Side-chain substitutions in a minibinder against ribosomal protein bS6

The target is the small ribosomal subunit protein bS6 from Ignavibacteria.

Target sequence: MSNNIYESAVLINAVLDDEQIQSQVSKIKDAITSNNGVIKEIEDWGRKRLAYPINKSKIGYYVFYRYEAQNTTIAKLERMFNLDEQILRYLTLKLDNNALEYLEQKKSEAAKKVEEEEKSNSPTEKQADSSDDKEQKDV

Starting binder sequence: NEYREAYEEVLEKIKRLAKENGVPESILEQFAADVEKAYRSGDEEAVKDALAFYLDIFKRYFEPEQ

Predicted starting complex, target first:
């Protein structure tokens, strides 16, 4: 009943191979559900070059978990995150109603933008002079 | 002390940009609290890691979709 909505942004050490990384992704998911959390969404960004090296790695693996849980579950999860050497950094946000509306609006606008691009970008070849998402246009 | 002034300047700029983009204060305040935790650890590398991490995830929370 008084569950809260949270989102955990997690940076996993990308020195691990793909199987080990997926094991870490699943471990975090299982920790959430085993502590009575309810997963709403998992967004996997994959490997990404870090702005600065962390733990001698120049590449990290980003995953975002949005879930319902009690605040006591958060303390357990973050204790696990702190003990896991392969989790380089994390941030857990508690999403109140305004934050949820904001993030859902962003997601809805992103989905509409992708849909518009698919309709206007017919599957013809790419010498088209489409105007919009070409960042070279600015300079 | 010198880390505090640099941290506060960066944080103020992030707050300004977040307000321009309509980011809820609760999101911004939680980011600020996490940066403060890293700063209070007394570990310069922890502060760098926090800032690098925020730069990488910034667009998810703070930038418009365009």
């Amino acid at each position: 009943m008084s569950n809260n909505i949270y989102e955990s942004a997690v940076l996993i050490n990308a020195v691990l191979d793909d199987e080990q990384i997926q094991s870490q992704v699943s471990k975090i998911k299982d920790a959430i559900t085993s502590n009575n959390g309810v997963i709403k969404e998992i967004e996997d960004w994959g490997r990404k070059r870090l702005a600065y090296p962390i733990n001698k790695s120049k590449i990290g693996y980003y995953v975002f978990y949005r879930y319902e849980a009690q605040n006591t579950t958060i303390a357990k999860l973050e204790r696990m995150f702190n003990l896991d050497e392969q989790i380089l950094r994390y941030l857990t946000l508690k999403l109140d109603n305004n934050a949820l509306e904001y993030l859902e609006q962003k997601k809805s606008e992103a989905a509409k933008k992708v849909e518009e691009e698919e309709k206007s970008n017919s599957p013809t070849e790419k010498q088209a002079d489409s105007s919009d998402d070409k960042e070279q246009k600015d300079v | 002390n010198e880390y505090r002034e640099a941290y506060e300047e960066v944080l103020e700029k992030i707050k300004r940009l977040a307000k321009e983009n309509g980011v809820p204060e609760s999101i911004l305040e939680q980011f600020a609290a996490d940066v403060e935790k890293a700063y209070r650890s007394g570990d310069e590398e922890a502060v760098k890691d926090a800032l690098a991490f925020y730069l990488d995830i910034f667009k998810r929370y703070f930038e418009p979709e365009q």

All structures here are generated by a model, and all effects on binding are predicted by scoring them rather than measured.

The first trial changes binder tyrosine 61 to leucine, in helix 3, and the modelled interface deteriorates. Tyr61 hydrogen bonds to target Glu7 and lies against target Phe64, Leu93 and Leu103. Leucine keeps Phe64 and reaches target Trp45 but gives up the rest, and binder Ile27 and Ile57 also lose contacts. The site probably needs both the broad ring and its hydroxyl. The starting design remains the reference, the best design so far, on which each new substitution is made and judged.

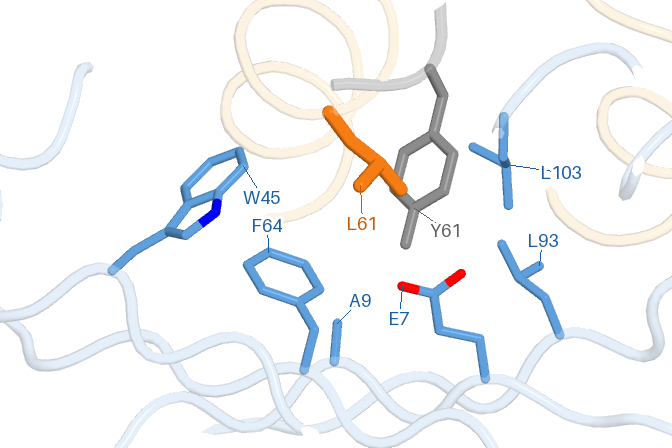
Tyrosine 61 to leucine near target Glu7, Trp45 and Phe64, with the old side chain gray, the new one orange and target residues blue. The close-ups each come from a single predicted structure, whose polar contacts are dashed; only those that persist from model to model count as bonds in the text.

Next, glutamine 30 to asparagine, in binder helix 2, is predicted to impair binding. Gln30 rests on target Leu93 and Lys94 and hydrogen bonds to the Lys94 backbone, whereas asparagine keeps only Leu93. With one methylene fewer, the amide apparently falls short of its partner. The salt bridge from binder Glu65 to target Lys106 also disappears.

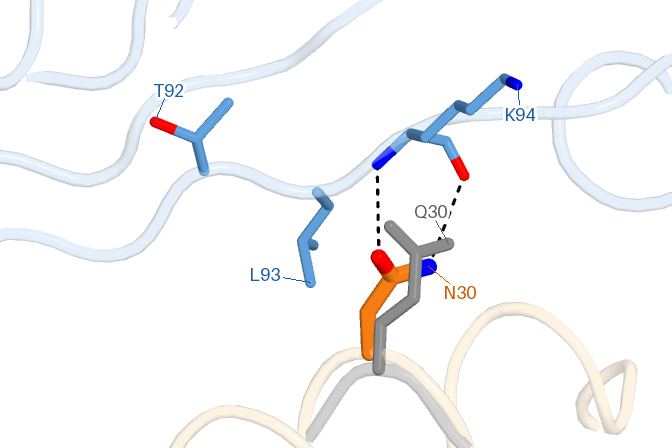
Glutamine 30 to asparagine, beside target Thr92, Leu93 and Lys94.

Changing aspartate 49 to threonine, in binder helix 3, improves the modelled interface. Both residues touch target Ile54, but threonine also meets target Arg89. Its methyl group may suit this partly nonpolar patch better than a carboxylate does, even with an arginine nearby. Thr49 is carried forward in the new reference.

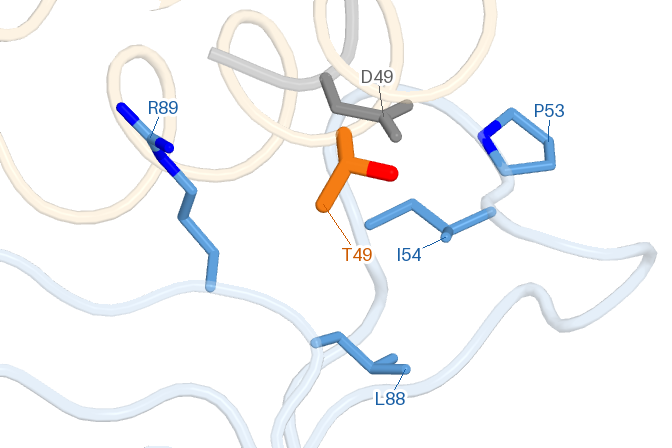
Aspartate 49 to threonine, with target Pro53, Ile54, Leu88 and Arg89.

Further along helix 3, aspartate 56 to arginine is predicted to be severely damaging. Binder Asp56 sits against target Tyr62 and hydrogen bonds to it. With arginine, the binder cannot be placed reliably on the target, so there are no new contacts to interpret. A long cation is plausibly a poor replacement for a short hydrogen bond acceptor.

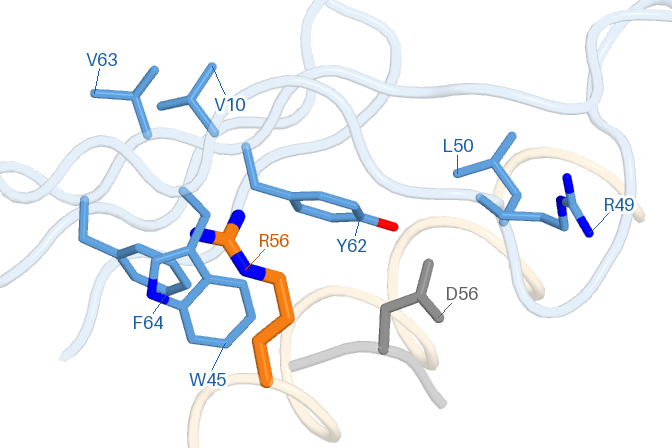
Aspartate 56 to arginine, overlaid on the earlier design's pose near target Trp45, Leu50 and Tyr62.

The substitution of tyrosine 54 to phenylalanine, in the same binder helix, is inferior by the score. Tyr54 hydrogen bonds to target Arg89, while phenylalanine finds no lasting partner. As the two differ only by a hydroxyl, that bond is the likely loss, and a new contact between binder Phe31 and target Leu93 does not make up for it.

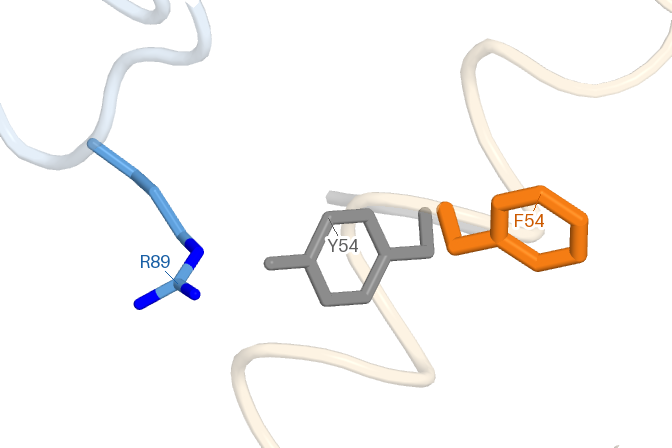
Tyrosine 54 to phenylalanine, next to target Arg89.

In binder helix 1, asparagine 21 to glutamine is predicted to impair binding. Either amide only grazes target Tyr102. Elsewhere, binder Leu55 gains contact with target Tyr52 and binder Ile57 with target Ala9, while binder Ile27 loses Tyr102. These mixed changes do not clearly explain the result.

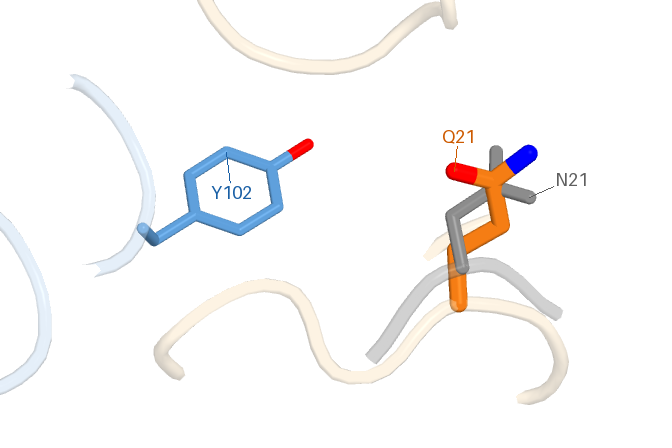
Asparagine 21 to glutamine, alongside target Tyr102.

With glutamate 63 to asparagine, in the binder's C-terminal loop, the modelled interface deteriorates sharply. The backbone of Glu63 hydrogen bonds to target Lys106, but Asn63 holds no consistent contact. Binder Pro24 also parts from target Asn98 and Ala99, and binder Ile27 from target Tyr102. Since the lost bond belongs to the backbone, the side chain may act indirectly, through its charge or the shape of the loop.

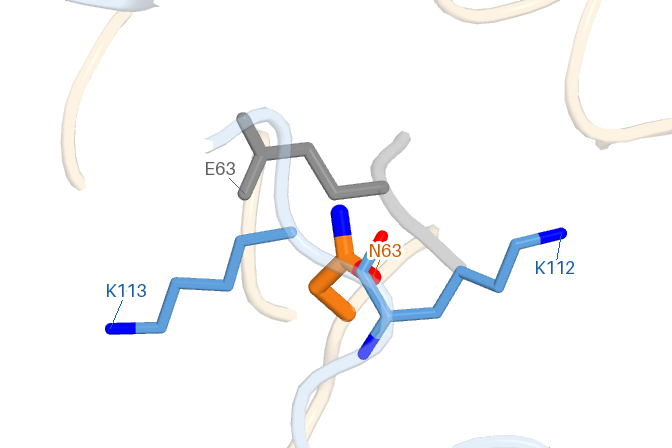
Glutamate 63 to asparagine near target Lys112 and Lys113, with the old binder overlaid on the new pose.

Alanine 50 to valine, in binder helix 3, is far inferior by the score. Ala50 makes only glancing contact with target Arg89, and the valine variant has no dependable binding geometry. A branched side chain may crowd this spot, and valine is also less suited to a helix than alanine.

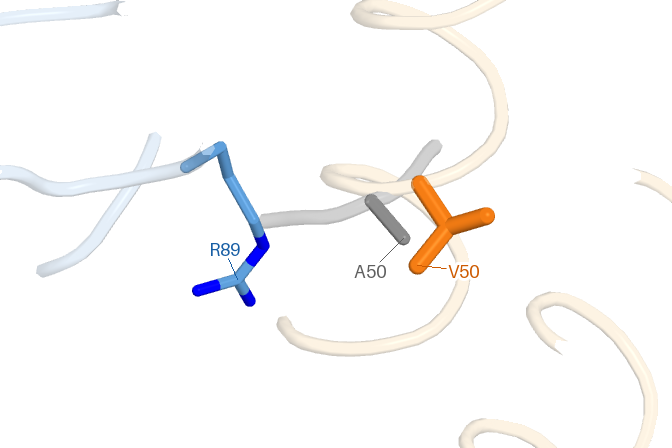
Alanine 50 to valine, shown with target Arg89.

Another trial in helix 3 takes lysine 59 to phenylalanine, which is predicted to impair binding greatly. Binder Lys59 lies along target Trp45, but with phenylalanine the position of the whole binder becomes uncertain. A nearby tryptophan does not guarantee useful ring stacking, and a wholly nonpolar ring may be unsuitable here.

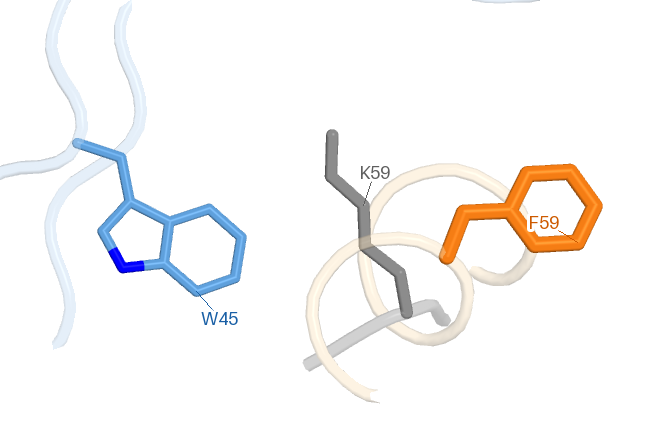
Lysine 59 to phenylalanine, beside target Trp45.

Changing binder lysine 48 to glutamine, earlier in that helix, is predicted to be highly damaging. Both side chains touch target Tyr52, yet the binder settles differently. It gains a salt bridge from its Glu45 to target Lys58 and a backbone hydrogen bond from its Glu63 to target Tyr102, while its Val23 and Pro24 lose packing on the target helix. Removing the positive charge may favor this altered placement.

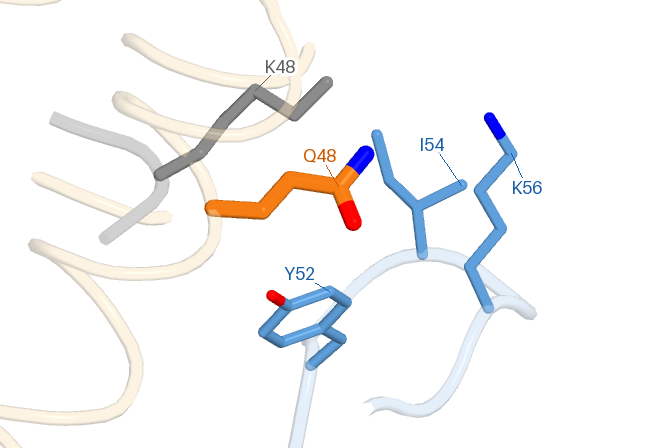
Lysine 48 to glutamine, with target Tyr52, Ile54 and Lys56.

Back at binder position 59, lysine 59 to histidine is predicted to be advantageous. Histidine preserves the contact with target Trp45, and binder Asp56 gains one with target Leu50. Given the phenylalanine result, aromatic character alone cannot be the reason; a smaller ring that remains polar seems to fit better. His59 joins Thr49 in the reference.

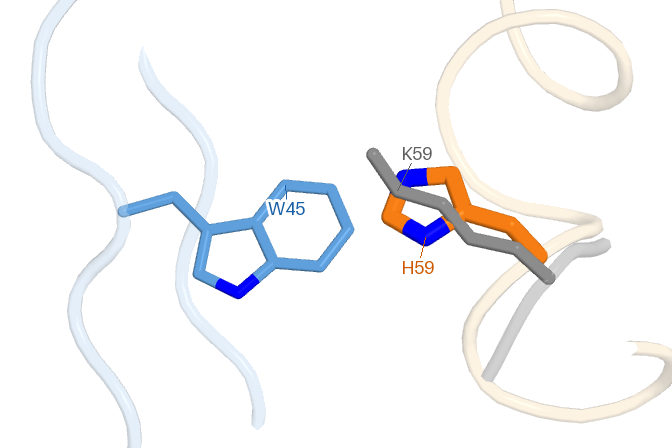
Lysine 59 to histidine, beside target Trp45.

Aspartate 56 to arginine is tried on this new reference, and the variant is far inferior by the score. Here binder Asp56 touches target Leu50 and Tyr62 and hydrogen bonds to both Tyr62 and the backbone of target Ala51. Arginine again yields no trustworthy complex, probably because it cannot reproduce these close polar contacts.

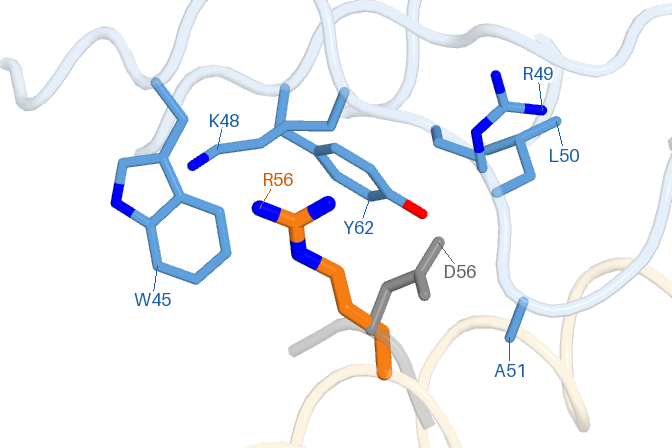
Aspartate 56 to arginine, superimposed on the earlier design's pose near target Leu50, Ala51 and Tyr62.

Glycine 22 to phenylalanine, in the loop after binder helix 1, is predicted to impair binding severely. Gly22 just brushes target Tyr102, and the variant cannot be positioned with confidence. Glycine can adopt backbone angles that are costly for other residues, so a bulky replacement may distort the turn leading into binder Val23 and Pro24.

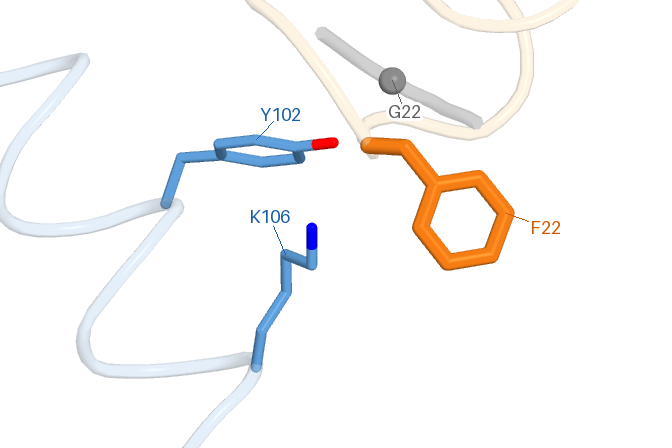
Glycine 22 to phenylalanine, overlaid on the earlier design's pose with target Tyr102 and Lys106.

After the substitution of proline 64 to leucine, in the binder's C-terminal loop, the modelled interface deteriorates markedly. Both residues have only marginal contact with target Lys106, so the contacts offer no explanation. One possibility is that the rigid proline helps orient its binder neighbors Glu63 and Glu65.

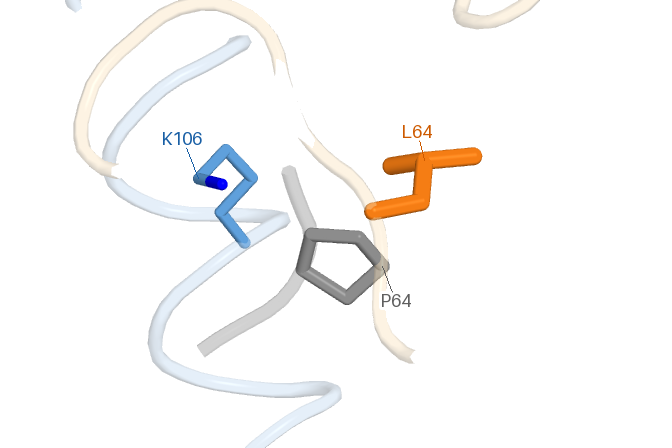
Proline 64 to leucine, near target Lys106.

Aspartate 34 to glutamate, in binder helix 2, is predicted to be damaging. Packing against target Leu91 survives, but the salt bridge to target Arg89 is lost, as is the hydrogen bond from binder Tyr54 to that arginine. The charge is unchanged, which suggests that the extra methylene upsets the geometry of this small network.

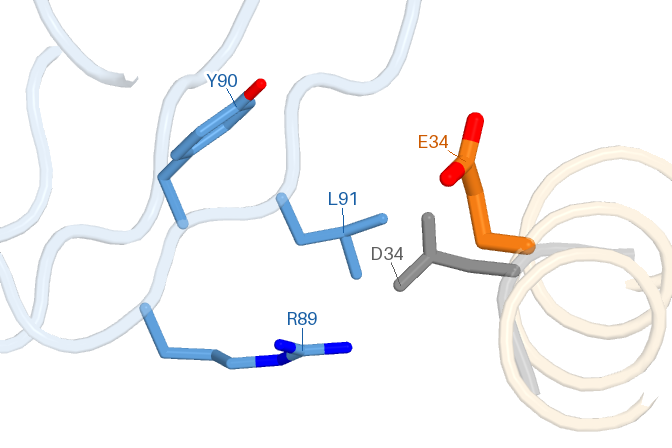
Aspartate 34 to glutamate, with target Arg89, Tyr90 and Leu91.

Later in binder helix 2, serine 41 to alanine is superior by the score. Neither residue has a persistent contact with the target, so the interface does not account for the gain. Alanine's stronger preference for helices may steady the binder's own fold. The reference now carries Ala41, Thr49 and His59.

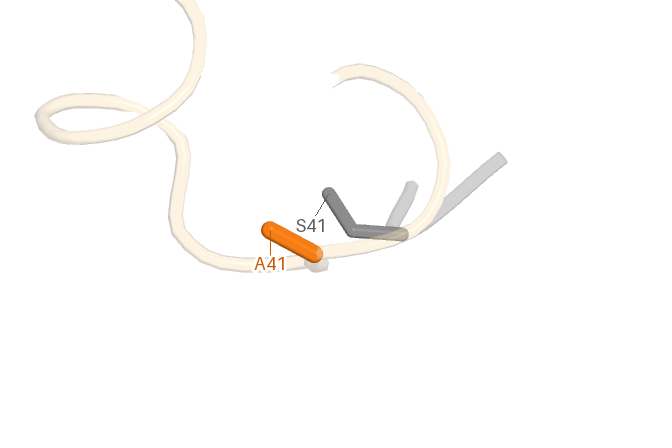
Serine 41 to alanine, with no target residue near enough to be drawn.

On this background, aspartate 56 to arginine is once more predicted to be severely damaging. Binder Asp56 retains its packing and hydrogen bond with target Tyr62, and its backbone bonds to target Lys48. The arginine variant again lacks a reliable placement. The same outcome on three backgrounds points to a local requirement, with Tyr62 the partner common to all.

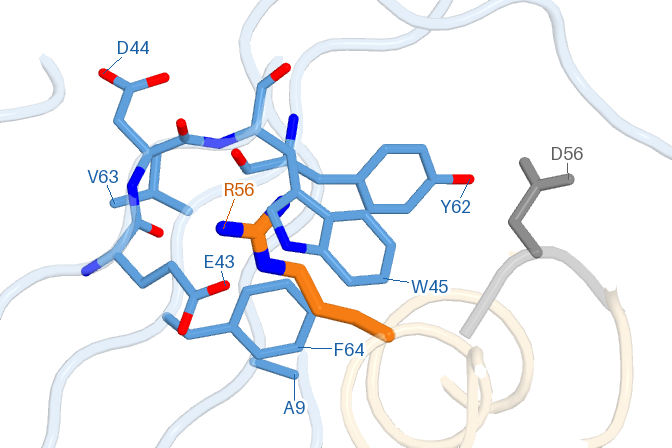
Aspartate 56 to arginine, set onto the earlier design's pose near target Trp45, Tyr62 and Phe64.

Changing binder phenylalanine 62 to leucine, at the end of helix 3, makes the modelled interface deteriorate greatly. Both side chains merely skim target Tyr102, but contacts vanish elsewhere: binder Ile27 with target Leu103, binder Leu51 with target Tyr52, and the backbone of binder Arg60 with target Lys106. The ring may support the binder's own packing and so position these residues.

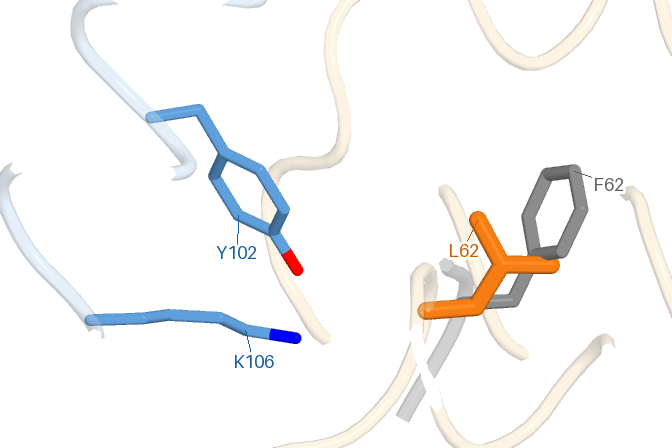
Phenylalanine 62 to leucine, near target Tyr102 and Lys106.

The best design overall combines serine 41 to alanine, aspartate 49 to threonine and lysine 59 to histidine. It is far superior to the starting design by the score, and its interface is predicted with confidence.

Final binder sequence: NEYREAYEEVLEKIKRLAKENGVPESILEQFAADVEKAYRAGDEEAVKTALAFYLDIFHRYFEPEQ

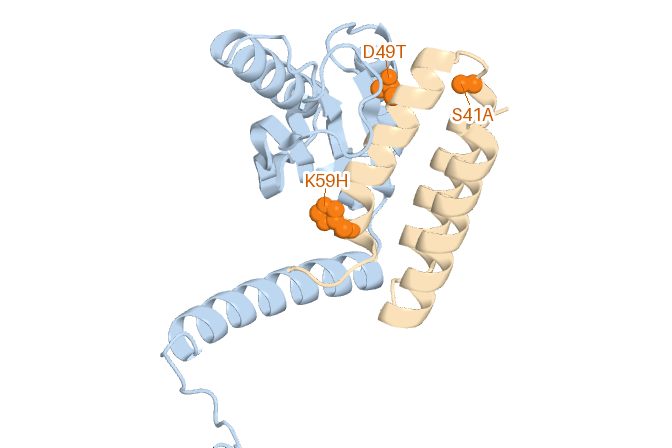
The whole final complex, with the target pale blue, the binder pale orange and the side chains that differ from the start as orange spheres.

Against this target, the predictions favor a binder that covers the strand surface with nonpolar side chains. Binder Phe53 lies among target Ala9, Leu11, Tyr62 and Leu91, supported by binder Phe31 and Ile57, while binder Val23, Pro24 and Ile27 meet the target helix around Tyr102. Binder Arg60 forms salt bridges with target Glu7 and Glu43. These positions are not varied, so their roles are inferred from contacts alone.

Around that core, the predictions favor polar groups with a particular reach. On the binder, these are tyrosine at 61 for target Glu7, aspartate at 56 for target Tyr62, glutamine at 30 for the backbone of target Lys94, and aspartate at 34 with tyrosine at 54 for target Arg89. They also prefer histidine at 59 against target Trp45, threonine at 49, which finally rests on target Leu88, and alanine at 41, away from the interface.

The predictions disfavor arginine at binder position 56, phenylalanine at 59, leucine at 61 and valine at 50, as well as removing the hydroxyl at 54 or altering side-chain length at 21, 30 or 34. They also favor keeping binder Gly22, Lys48, Phe62, Glu63 and Pro64, where direct contact with the target is modest but the replacements tried carry large predicted costs.